# Substitutions in a nanobody against a Vibrio OmpA family protein

The target was an OmpA family protein from Vibrio: KQNRIARELEGGLLLDAANDLVIQRRRLNQLEQQLDYVLTQTTCTPPDDIDALRNDLNIVADIYALLNVDNQFAIDSAEINPKYMGHLAEAAYILRDHPALSLVVTGHADVTGTPEHNKKLAQERAEQVKRYLSVFGVASDRVQTKSVGDTLPLYEGQTRAVRLTNRRVSIEVLSTNSDSNAPSNHHLPNKSRMPTSASGLIGGAL

The starting nanobody, numbered sequentially like the target, was: QVQLVETGGGLVQPGGSLRLSCTASGFTFSDVWMTWYRQAPGKQRELVAVINPDGSFINYTDSVRGRFTISRDNTKNMVYLQMNSLKPEDTAVYYCNVFSSSSWGQGTQVTVSS

This is the structural model for those sequences.
Amino acid sequence: KQNRIARELEGGLLLDAANDLVIQRRRLNQLEQQLDYVLTQTTCTPPDDIDALRNDLNIVADIYALLNVDNQFAIDSAEINPKYMGHLAEAAYILRDHPALSLVVTGHADVTGTPEHNKKLAQERAEQVKRYLSVFGVASDRVQTKSVGDTLPLYEGQTRAVRLTNRRVSIEVLSTNSDSNAPSNHHLPNKSRMPTSASGLIGGAL
Amino acid sequence: QVQLVETGGGLVQPGGSLRLSCTASGFTFSDVWMTWYRQAPGKQRELVAVINPDGSFINYTDSVRGRFTISRDNTKNMVYLQMNSLKPEDTAVYYCNVFSSSSWGQGTQVTVSS
């Protein structure tokens, strides 16, 4: 069995691309640390469940890493490349054993073309991912798709390199337990998130 | 180096059957998932069927479910696709592959026409 995650994250990348990945990895690590902090501040009784929660977080991180690498598309195409197809198969195999997890697949396009075309193309990209996850054993009701067209670029700019990185799907991994149960407002830090898409990403691209 | 050789294609009438075979070498066959893809003229290559290493997980795209059967023989390093109730829309070049390979075999042409 291939150790694809380790190869994609640690070797085989050009130096410039590796620097971008390091920045994204640091942001993910920061979010994980914030999550750990919030979970440790809850007054629930976690001692018997802490190892299970930690294992769930590791599984989510593994799935996230598989699904958000090699996830780009050619111009005007929704065809999934063979490397990413293998990532989908591998992630689906893990997801089979973790039925409480679900995915949101968001399709993206670069800014070329009309907004209407880009909205449809991005939806097609997300739908292809959902379709092949189903082929690999993830029930369709565990995968939601949405499209933001060209409205949420990963990087701002109009160079070919930026356009390539924006032609992608992005995947969020969700738990189906709805533990945002509300005896207090100090659970997960949803309210510390500003709607940041308006300031940095909207400057001219929308 | 991965080598994949597809055979068994041909011309059949609608409703007919064909059995495709794939011989694979250059990797440890019993350790990998095997797949069948097809590519119709002017269309993107699409996955059709998948089977895991020990055959305990098998699946298909909706367009072929119930008509196509994937199987494997790990002692002969072979994967098969039995295609029944063939339709004109099944006309394509069929390829087998593994996820680690970025290269493709020649494929085998299946043509379904009256």
């Amino acid at each position: 069995k291939q150790n694809r995650i380790a190869r994609e994250l640690e070797g085989g990348l050009l130096l410039d691309a590796a620097n971008d990945l390091v920045i994204q990895r640091r942001r993910l690590n920061q979010l994980e640390q914030q999550l750990d902090y919030v979970l440790t501040q809850t007054t629930c009784t976690p001692p018997d469940d802490i190892d299970a929660l930690r294992n769930d977080l590791n599984i989510v991180a593994d799935i996230y890493a598989l699904l958000n690498v090699d996830n780009q598309f050619a111009i005007d195409s929704a065809e999934i490349n063979p490397k990413y197809m293998g990532h989908l198969a591998e992630a689906a195999y893990i997801l089979r054993d973790h039925p409480a997890l679900s995915l949101v697949v968001t399709g993206h396009a670069d800014v070329t073309g009309t907004p209407e075309h880009n909205k449809k193309l991005a939806q097609e990209r997300a739908e292809q991912v959902k379709r092949y996850l189903s082929v690999f054993g993830v029930a369709s009701d565990r995968v939601q798709t949405k499209s933001v067209g060209d409205t949420l670029p990963l990087y701002e700019g109009q160079t070919r390199a930026v356009r390539l990185t924006n032609r992608r799907v992005s995947i969020e991994v969700l738990s189906t337990n709805s533990d945002s149960n509300a005896p207090s407002n100090h659970h997960l830090p949803n309210k510390s998130r500003m709607p940041t898409s308006a300031s940095g990403l909207i400057g001219g691209a929308l | 180096q991965v080598q994949l050789v597809e055979t068994g294609g041909g011309l059949v009438q609608p409703g007919g059957s064909l059995r495709l075979s794939c011989t694979a070498s250059g990797f440890t066959f019993s350790d990998v998932w095997m797949t069948w893809y097809r590519q119709a003229p002017g269309k993107q290559r699409e996955l059709v069927a998948v089977i895991n290493p020990d055959g305990s997980f098998i699946n298909y795209t909706d367009s072929v479910r119930g008509r196509f059967t994937i199987s494997r023989d790990n002692t002969k390093n072979m994967v098969y696709l039995q295609m029944n109730s063939l339709k004109p829309e099944d006309t394509a070049v069929y390829y087998c592959n593994v996820f680690s390979s970025s290269s493709w075999g020649q494929g085998t042409q299946v043509t379904v026409s009256s």

Every structure and every effect on binding described here was computed, not measured.

## Phe57 to Tyr and Phe99 to Tyr

We began with two of the binder's aromatics. Phe57 in CDR2 rested on the target's Phe136, while Phe99 in CDR3 covered its helical Met85, Gly86, Ala89 and Phe136. Changing both to Tyr compromised predicted affinity. No reliable pose emerged, perhaps because a hydroxyl is costly to bury against such nonpolar surfaces.

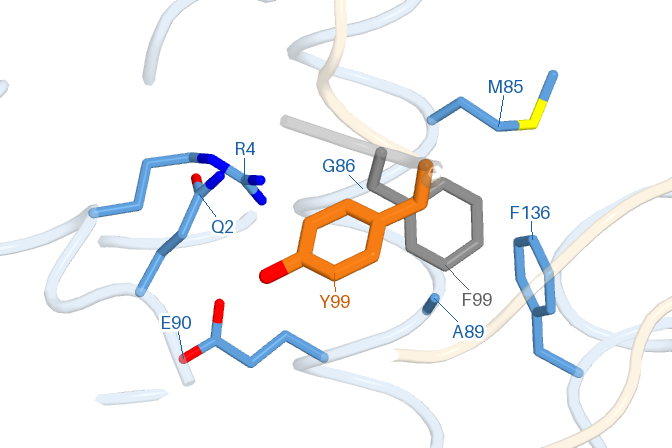
Phe99 to Tyr on the earlier pose near Met85, Gly86 and Phe136, with the old side chain gray, the new one orange and target residues blue. Each close-up shows one of several predicted models, with close polar atoms joined by dashes; the discussion ignores those that don't recur across predictions.

## Asp54 to Ser and Ser102 to Asp

Neither Asp54 in CDR2 nor Ser102 in CDR3 held a steady contact with the target. After these substitutions, the binder was expected to bind more loosely. Its placement became uncertain, which the original contacts did not explain.

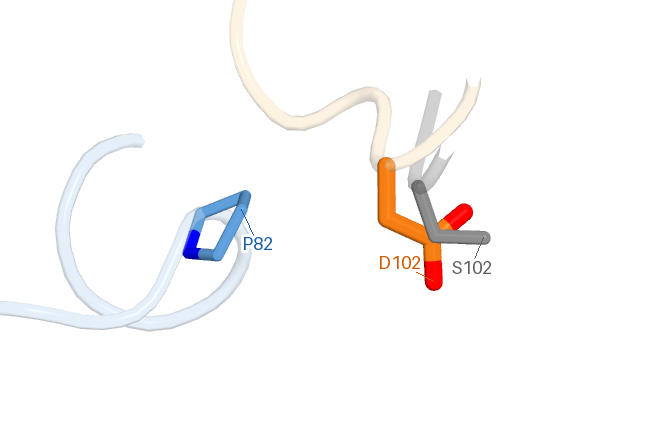
Ser102 to Asp on the earlier pose, near the target's Pro82.

## Asn52 to Arg and Ser100 to Ile

Asn52 in CDR2 only grazed the target's Tyr93, and Ser100 in CDR3 had no regular partner. With Arg and Ile in their places, modelled binding deteriorated. There was no dependable pose to show whether either larger side chain was to blame.

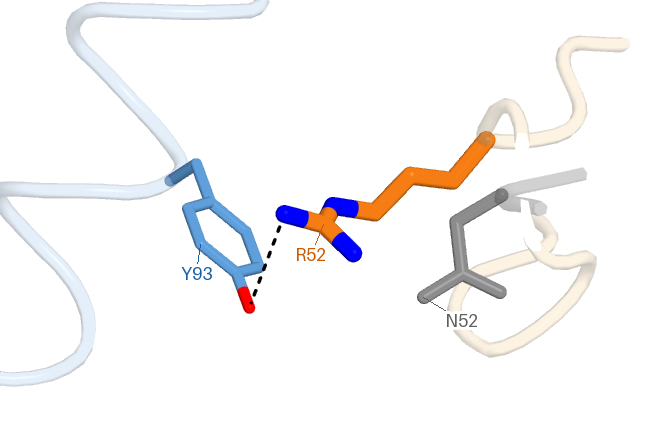
Asn52 to Arg, beside the target's Tyr93.

## Val50 to Asp and Ser101 to Thr

Val50 in CDR2 leaned on the target's Phe136, and Ser101 in CDR3 brushed its Pro82. This pair lowered predicted affinity and left the complex ill-defined. A carboxylate against an aromatic face was the likelier culprit, since it would shed water without gaining a polar partner.

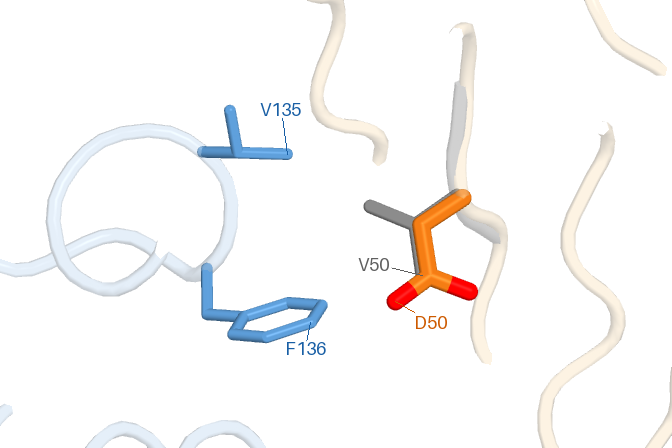
Val50 to Asp on the earlier pose, near the target's Val135 and Phe136.

## Phe57 to Trp and Phe99 to Trp

We returned to the phenylalanines, both touching the target's Phe136, with Phe99 also spanning Met85, Gly86 and Ala89. With Trp at both positions, the binder was predicted to bind more loosely. It found no convincing pose, possibly for lack of room for the larger rings.

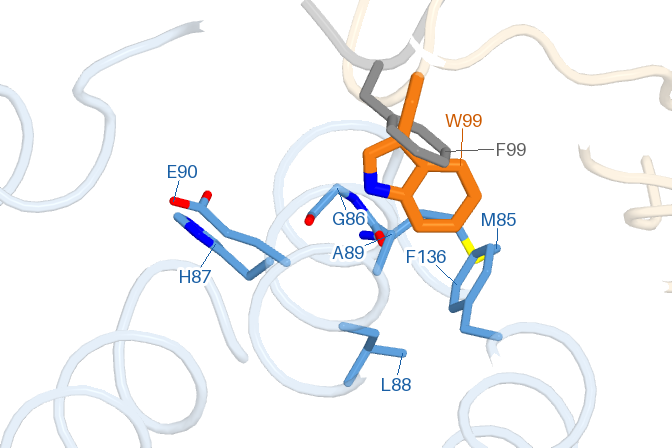
Phe99 to Trp on the earlier pose, near the target's Met85, Gly86, Ala89 and Phe136.

## Trp33 to Met and Ser100 to Phe

Trp33 in CDR1 lay against the target's Tyr93, whereas Ser100 had no lasting contact. Computed binding deteriorated in this variant, and the pose was unresolved. Trading a broad, rigid ring for flexible Met may have cost more than Phe100 could supply.

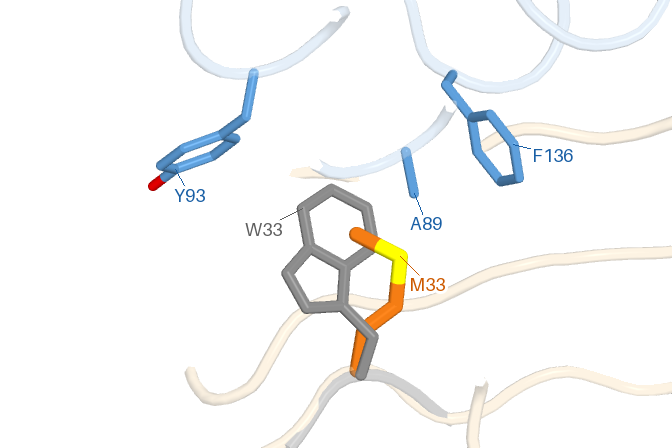
Trp33 to Met on the earlier pose, near the target's Ala89, Tyr93 and Phe136.

## Val32 to Tyr and Phe99 to Leu

Val32 in CDR1 had no steady partner, and Phe99 sat over the target's Met85, Gly86, Ala89 and Phe136. These substitutions greatly boosted predicted affinity, and the variant replaced the starting design as our template.

The pose shifted. Leu99 kept Met85, Gly86 and Phe136 but released Ala89, while Tyr32 made no steady contact. Elsewhere, the binder's Trp33 reached Phe136, its Tyr37 met Met85, and its Gln44 hydrogen-bonded to the backbone of Ala78. The smaller Leu may have let the surfaces settle together, although Tyr32 could have contributed indirectly.

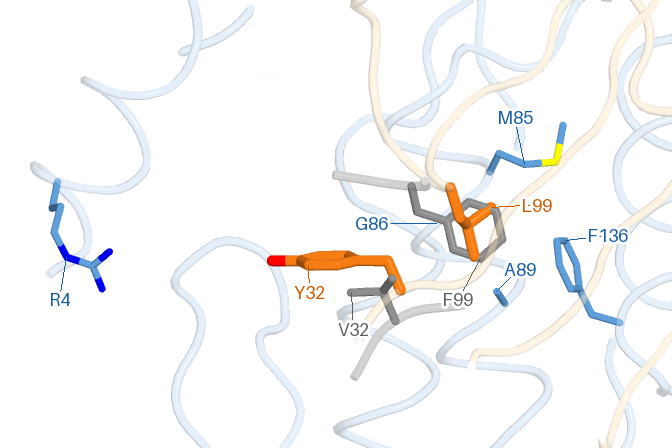
Phe99 to Leu and Val32 to Tyr, with the target's Met85, Gly86, Ala89 and Phe136.

## Val50 to Ile and Leu99 to Met

In this template, Val50 touched the target's Val135 and Phe136, and Leu99 touched Met85, Gly86 and Phe136. After the two substitutions, the binder was expected to bind far more loosely. No trustworthy pose remained. Both side chains stayed hydrophobic, suggesting that shape mattered at one or both sites.

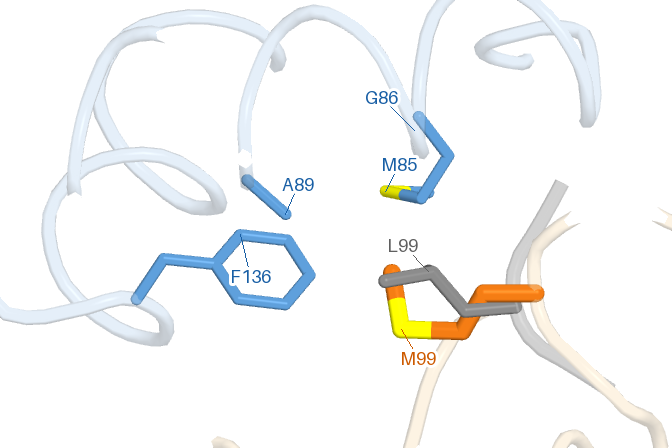
Leu99 to Met on the earlier pose, near the target's Met85, Gly86 and Phe136.

## Trp33 to Ile and Val50 to Trp

Trp33 and Val50 shared the target's Phe136, with Val50 also against Val135. Modelled binding deteriorated sharply with Ile33 and Trp50, and the binder could not be placed reliably. Moving the big ring probably left a gap at one position, crowded the other, or both.

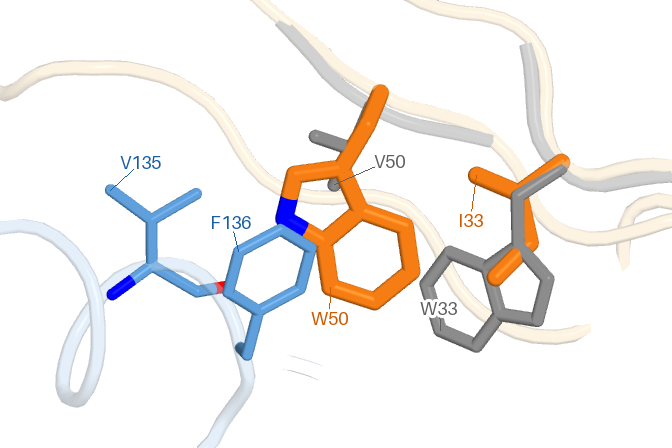
Trp33 to Ile and Val50 to Trp on the earlier pose, near the target's Val135 and Phe136.

## Ser100 to Tyr and Ser102 to Phe

These CDR3 serines only skimmed the target, Ser100 at Pro82, Lys83 and Gly86, and Ser102 at Pro82. The substitutions boosted predicted affinity, and this variant became the template, retaining Tyr32 and Leu99.

Tyr100 lay between the target's helical Lys83, Gly86 and Glu90 and its loop residues Thr196, Ser197 and Ala198, hydrogen-bonding to Glu90 and the Gly86 backbone. Phe102 covered Asn81, Pro82, Lys83 and Leu206. The binder's Asp31 backbone also bonded to Thr196 and its Val98 met Leu201, although Leu99 left Phe136. Together, the rings apparently filled space that the serines had left open.

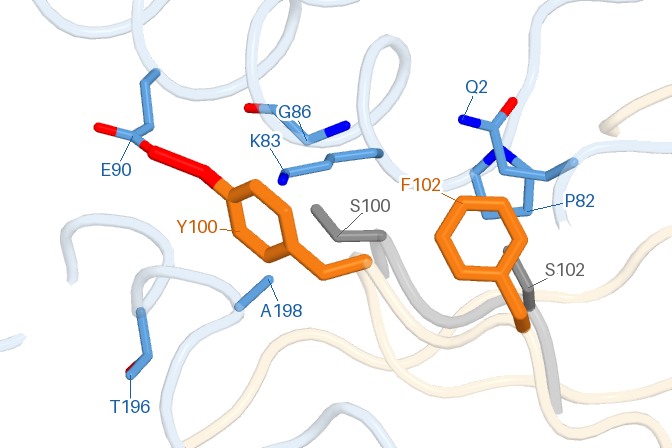
Ser100 to Tyr and Ser102 to Phe, with the old binder laid onto the new pose, near the target's Pro82, Lys83, Glu90 and Thr196.

## Leu99 to Met and Phe102 to Ser

Leu99 now touched the target's Met85, Gly86 and Pro195, while Phe102 spanned Asn81, Pro82, Lys83 and Leu206. With Met99 and Ser102, the binder was predicted to bind much more loosely.

The pose moved. Met99 contacted Met85, Gly86, Ala89 and Phe136, as the original Phe had, and Ser102 merely brushed Pro82. Tyr100 gained the target's His87, but Asp31 and Tyr32 lost Thr196, and Trp33 lost Phe136. Removing the ring and reshaping position 99 may both have unseated CDR1.

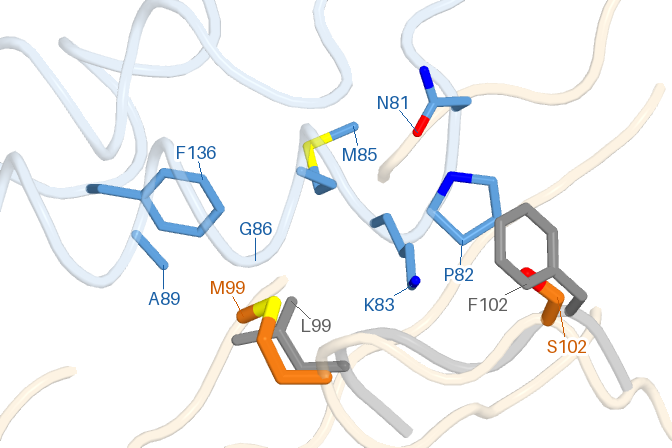
Leu99 to Met and Phe102 to Ser, near the target's Pro82, Lys83, Met85 and Phe136.

## Tyr32 to Ser and Leu99 to Val

In the template, Tyr32 had acquired partners in the target's Thr196 and Leu201, and Leu99 sat against Met85, Gly86 and Pro195. Computed binding deteriorated greatly when both were shortened. No clear pose survived, plausibly because Ser and Val could not reach those surfaces.

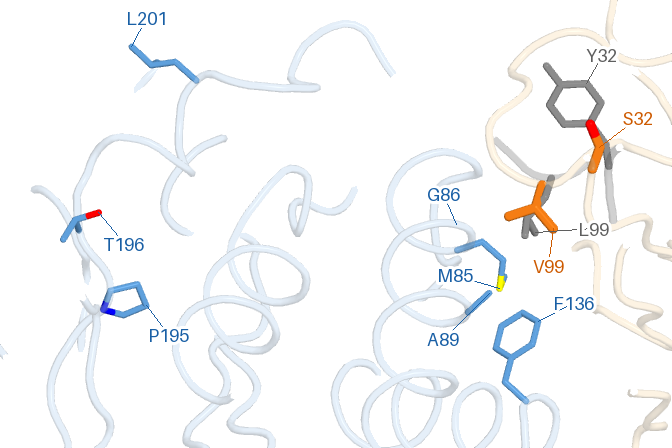
Leu99 to Val and Tyr32 to Ser, near the target's Met85, Pro195, Thr196 and Leu201.

## Tyr32 to Asp and Phe102 to Ile

Tyr32 rested on the target's Thr196 and Leu201, and Phe102 on Asn81, Pro82, Lys83 and Leu206. These substitutions severely compromised predicted affinity.

Asp32 hydrogen-bonded to the Thr196 backbone but gave up the ring's packing, and Ile102 kept only Pro82. Although Tyr100 picked up His87, the binder's Val98 lost Leu201, Leu47 lost Phe136, and Arg45 lost its backbone bond to Glu79. The new hydrogen bond apparently could not repay the lost aromatic surface.

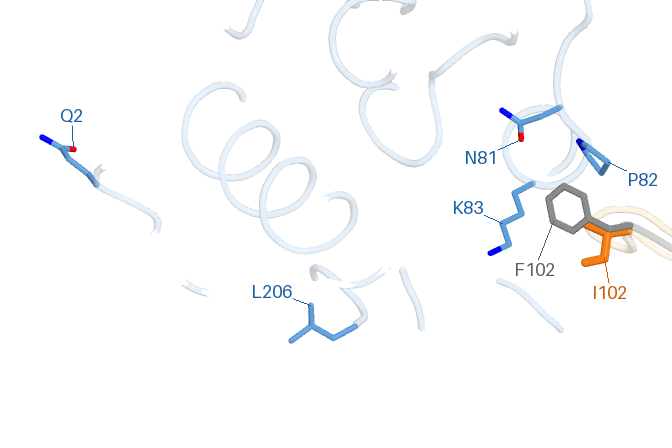
Phe102 to Ile, near the target's Asn81, Pro82, Lys83 and Leu206.

## Tyr32 to Phe and Phe57 to Trp

Tyr32 contacted the target's Thr196 and Leu201, while Phe57 lay against Arg96 and Phe136. After these changes, the binder was expected to bind far more loosely, with no reliable pose. Trp57 had now appeared in two weakened variants, hinting at limited room, but the missing hydroxyl at position 32 might also have mattered.

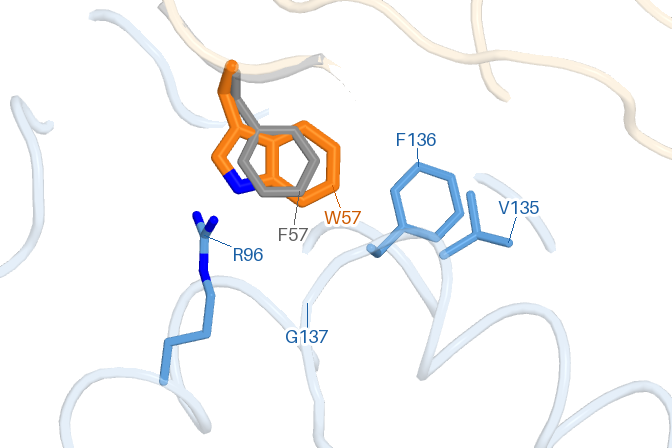
Phe57 to Trp on the earlier pose, near the target's Arg96, Val135 and Phe136.

## Phe27 to Ile and Phe57 to Gln

Phe27 in CDR1 touched the target's Leu201, and Phe57 bridged Arg96 and Phe136. Modelled binding deteriorated sharply with Ile27 and Gln57, and the placement was uncertain. Polar Gln probably replaced the ring poorly, while Ile may have fallen short of Leu201 or disturbed CDR1.

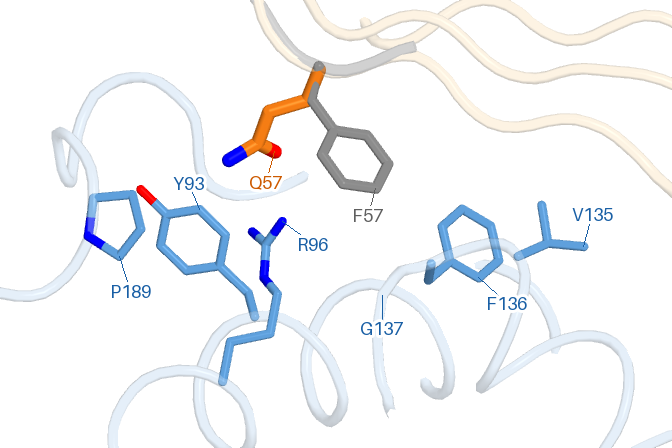
Phe57 to Gln on the earlier pose, near the target's Arg96, Val135 and Phe136.

## Leu99 to Gln and Tyr100 to Gln

Leu99 met the target's Met85, Gly86 and Pro195, and Tyr100 linked Lys83, Gly86 and Glu90 with the Thr196 loop. Replacing both with Gln greatly compromised predicted affinity and yielded no dependable pose. Glutamine can form hydrogen bonds, but it presumably matched neither Leu's nonpolar surface nor Tyr's flat ring.

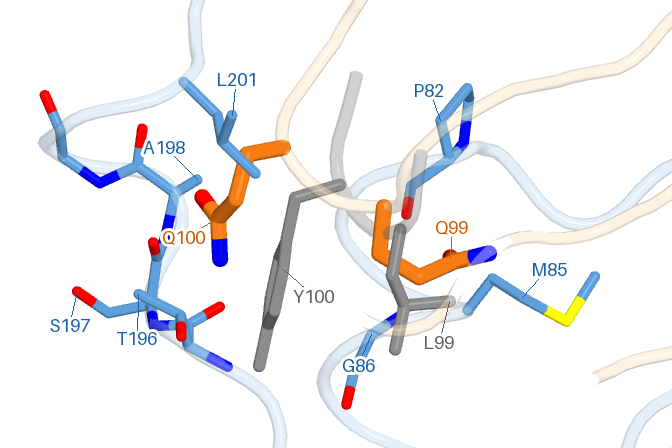
Tyr100 to Gln and Leu99 to Gln on the earlier pose, near the target's Met85, Gly86 and Thr196.

## Tyr32 to Phe and Tyr100 to Phe

Tyr32 lay on the target's Thr196 and Leu201, while Tyr100, besides its packing, hydrogen-bonded to Glu90 and the Gly86 backbone. Without their hydroxyls, the binder was predicted to bind far more loosely. The pose became unreliable although both rings remained. Losing Tyr100's bonding seemed the natural explanation, but Phe32 had also featured in an earlier decline, so either could have been responsible.

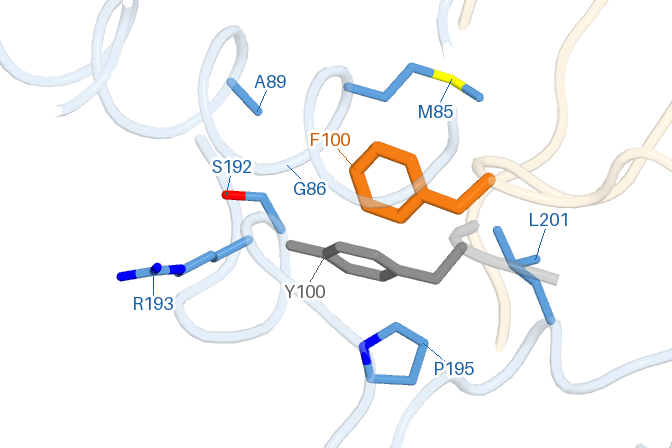
Tyr100 to Phe, near the target's Met85, Gly86, Ala89 and Pro195.

## What this target wants from a binder

The best design carried Val32 to Tyr, Phe99 to Leu, Ser100 to Tyr and Ser102 to Phe. It had a confidently modelled interface and far stronger predicted binding than the start.

Its sequence was: QVQLVETGGGLVQPGGSLRLSCTASGFTFSDYWMTWYRQAPGKQRELVAVINPDGSFINYTDSVRGRFTISRDNTKNMVYLQMNSLKPEDTAVYYCNVLYSFSWGQGTQVTVSS

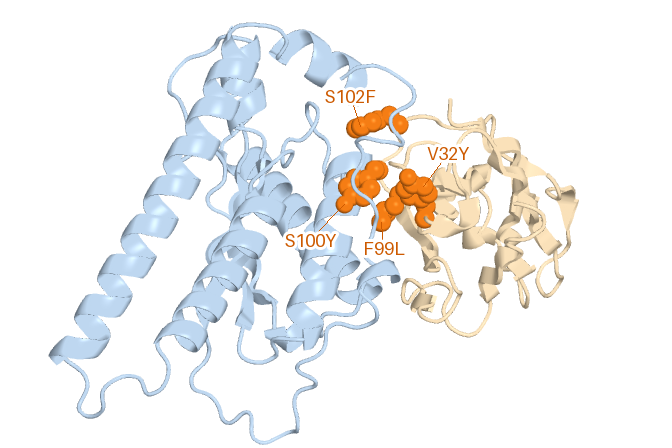
The final complex, with the target pale blue, the binder pale orange and side chains differing from the start as orange spheres.

In CDR3, the predictions favored a compact, branched Leu99 against the target's Met85, Gly86 and Pro195, a Tyr100 that could both pack and bond to Glu90, and a broad Phe102 over Pro82 and Lys83. In CDR1, they favored keeping Phe27 and Tyr32 against Leu201. Around the target's Phe136, they favored Trp33, a small nonpolar Val50 and an unchanged Phe57.

The framework supplied contacts that were never varied. Tyr37 and Leu47 met the target's Met85, Gln44 and Arg45 bonded to Glu79, and Glu46 formed a salt bridge with Arg131. In CDR2, Asp54 paired with the target's Arg193, and Asn59 bonded to the backbone of Ser134 and Val135.

The predictions argued against polar or bulkier side chains at binder positions 50, 57 and 99, against Met or Val in place of Leu99, and against stripping the acquired rings or tyrosine hydroxyls. Because substitutions always came in pairs, these preferences remained inferences. What the predictions favored overall was a close nonpolar fit on the target's helices, extended by aromatics that reached its neighboring loops.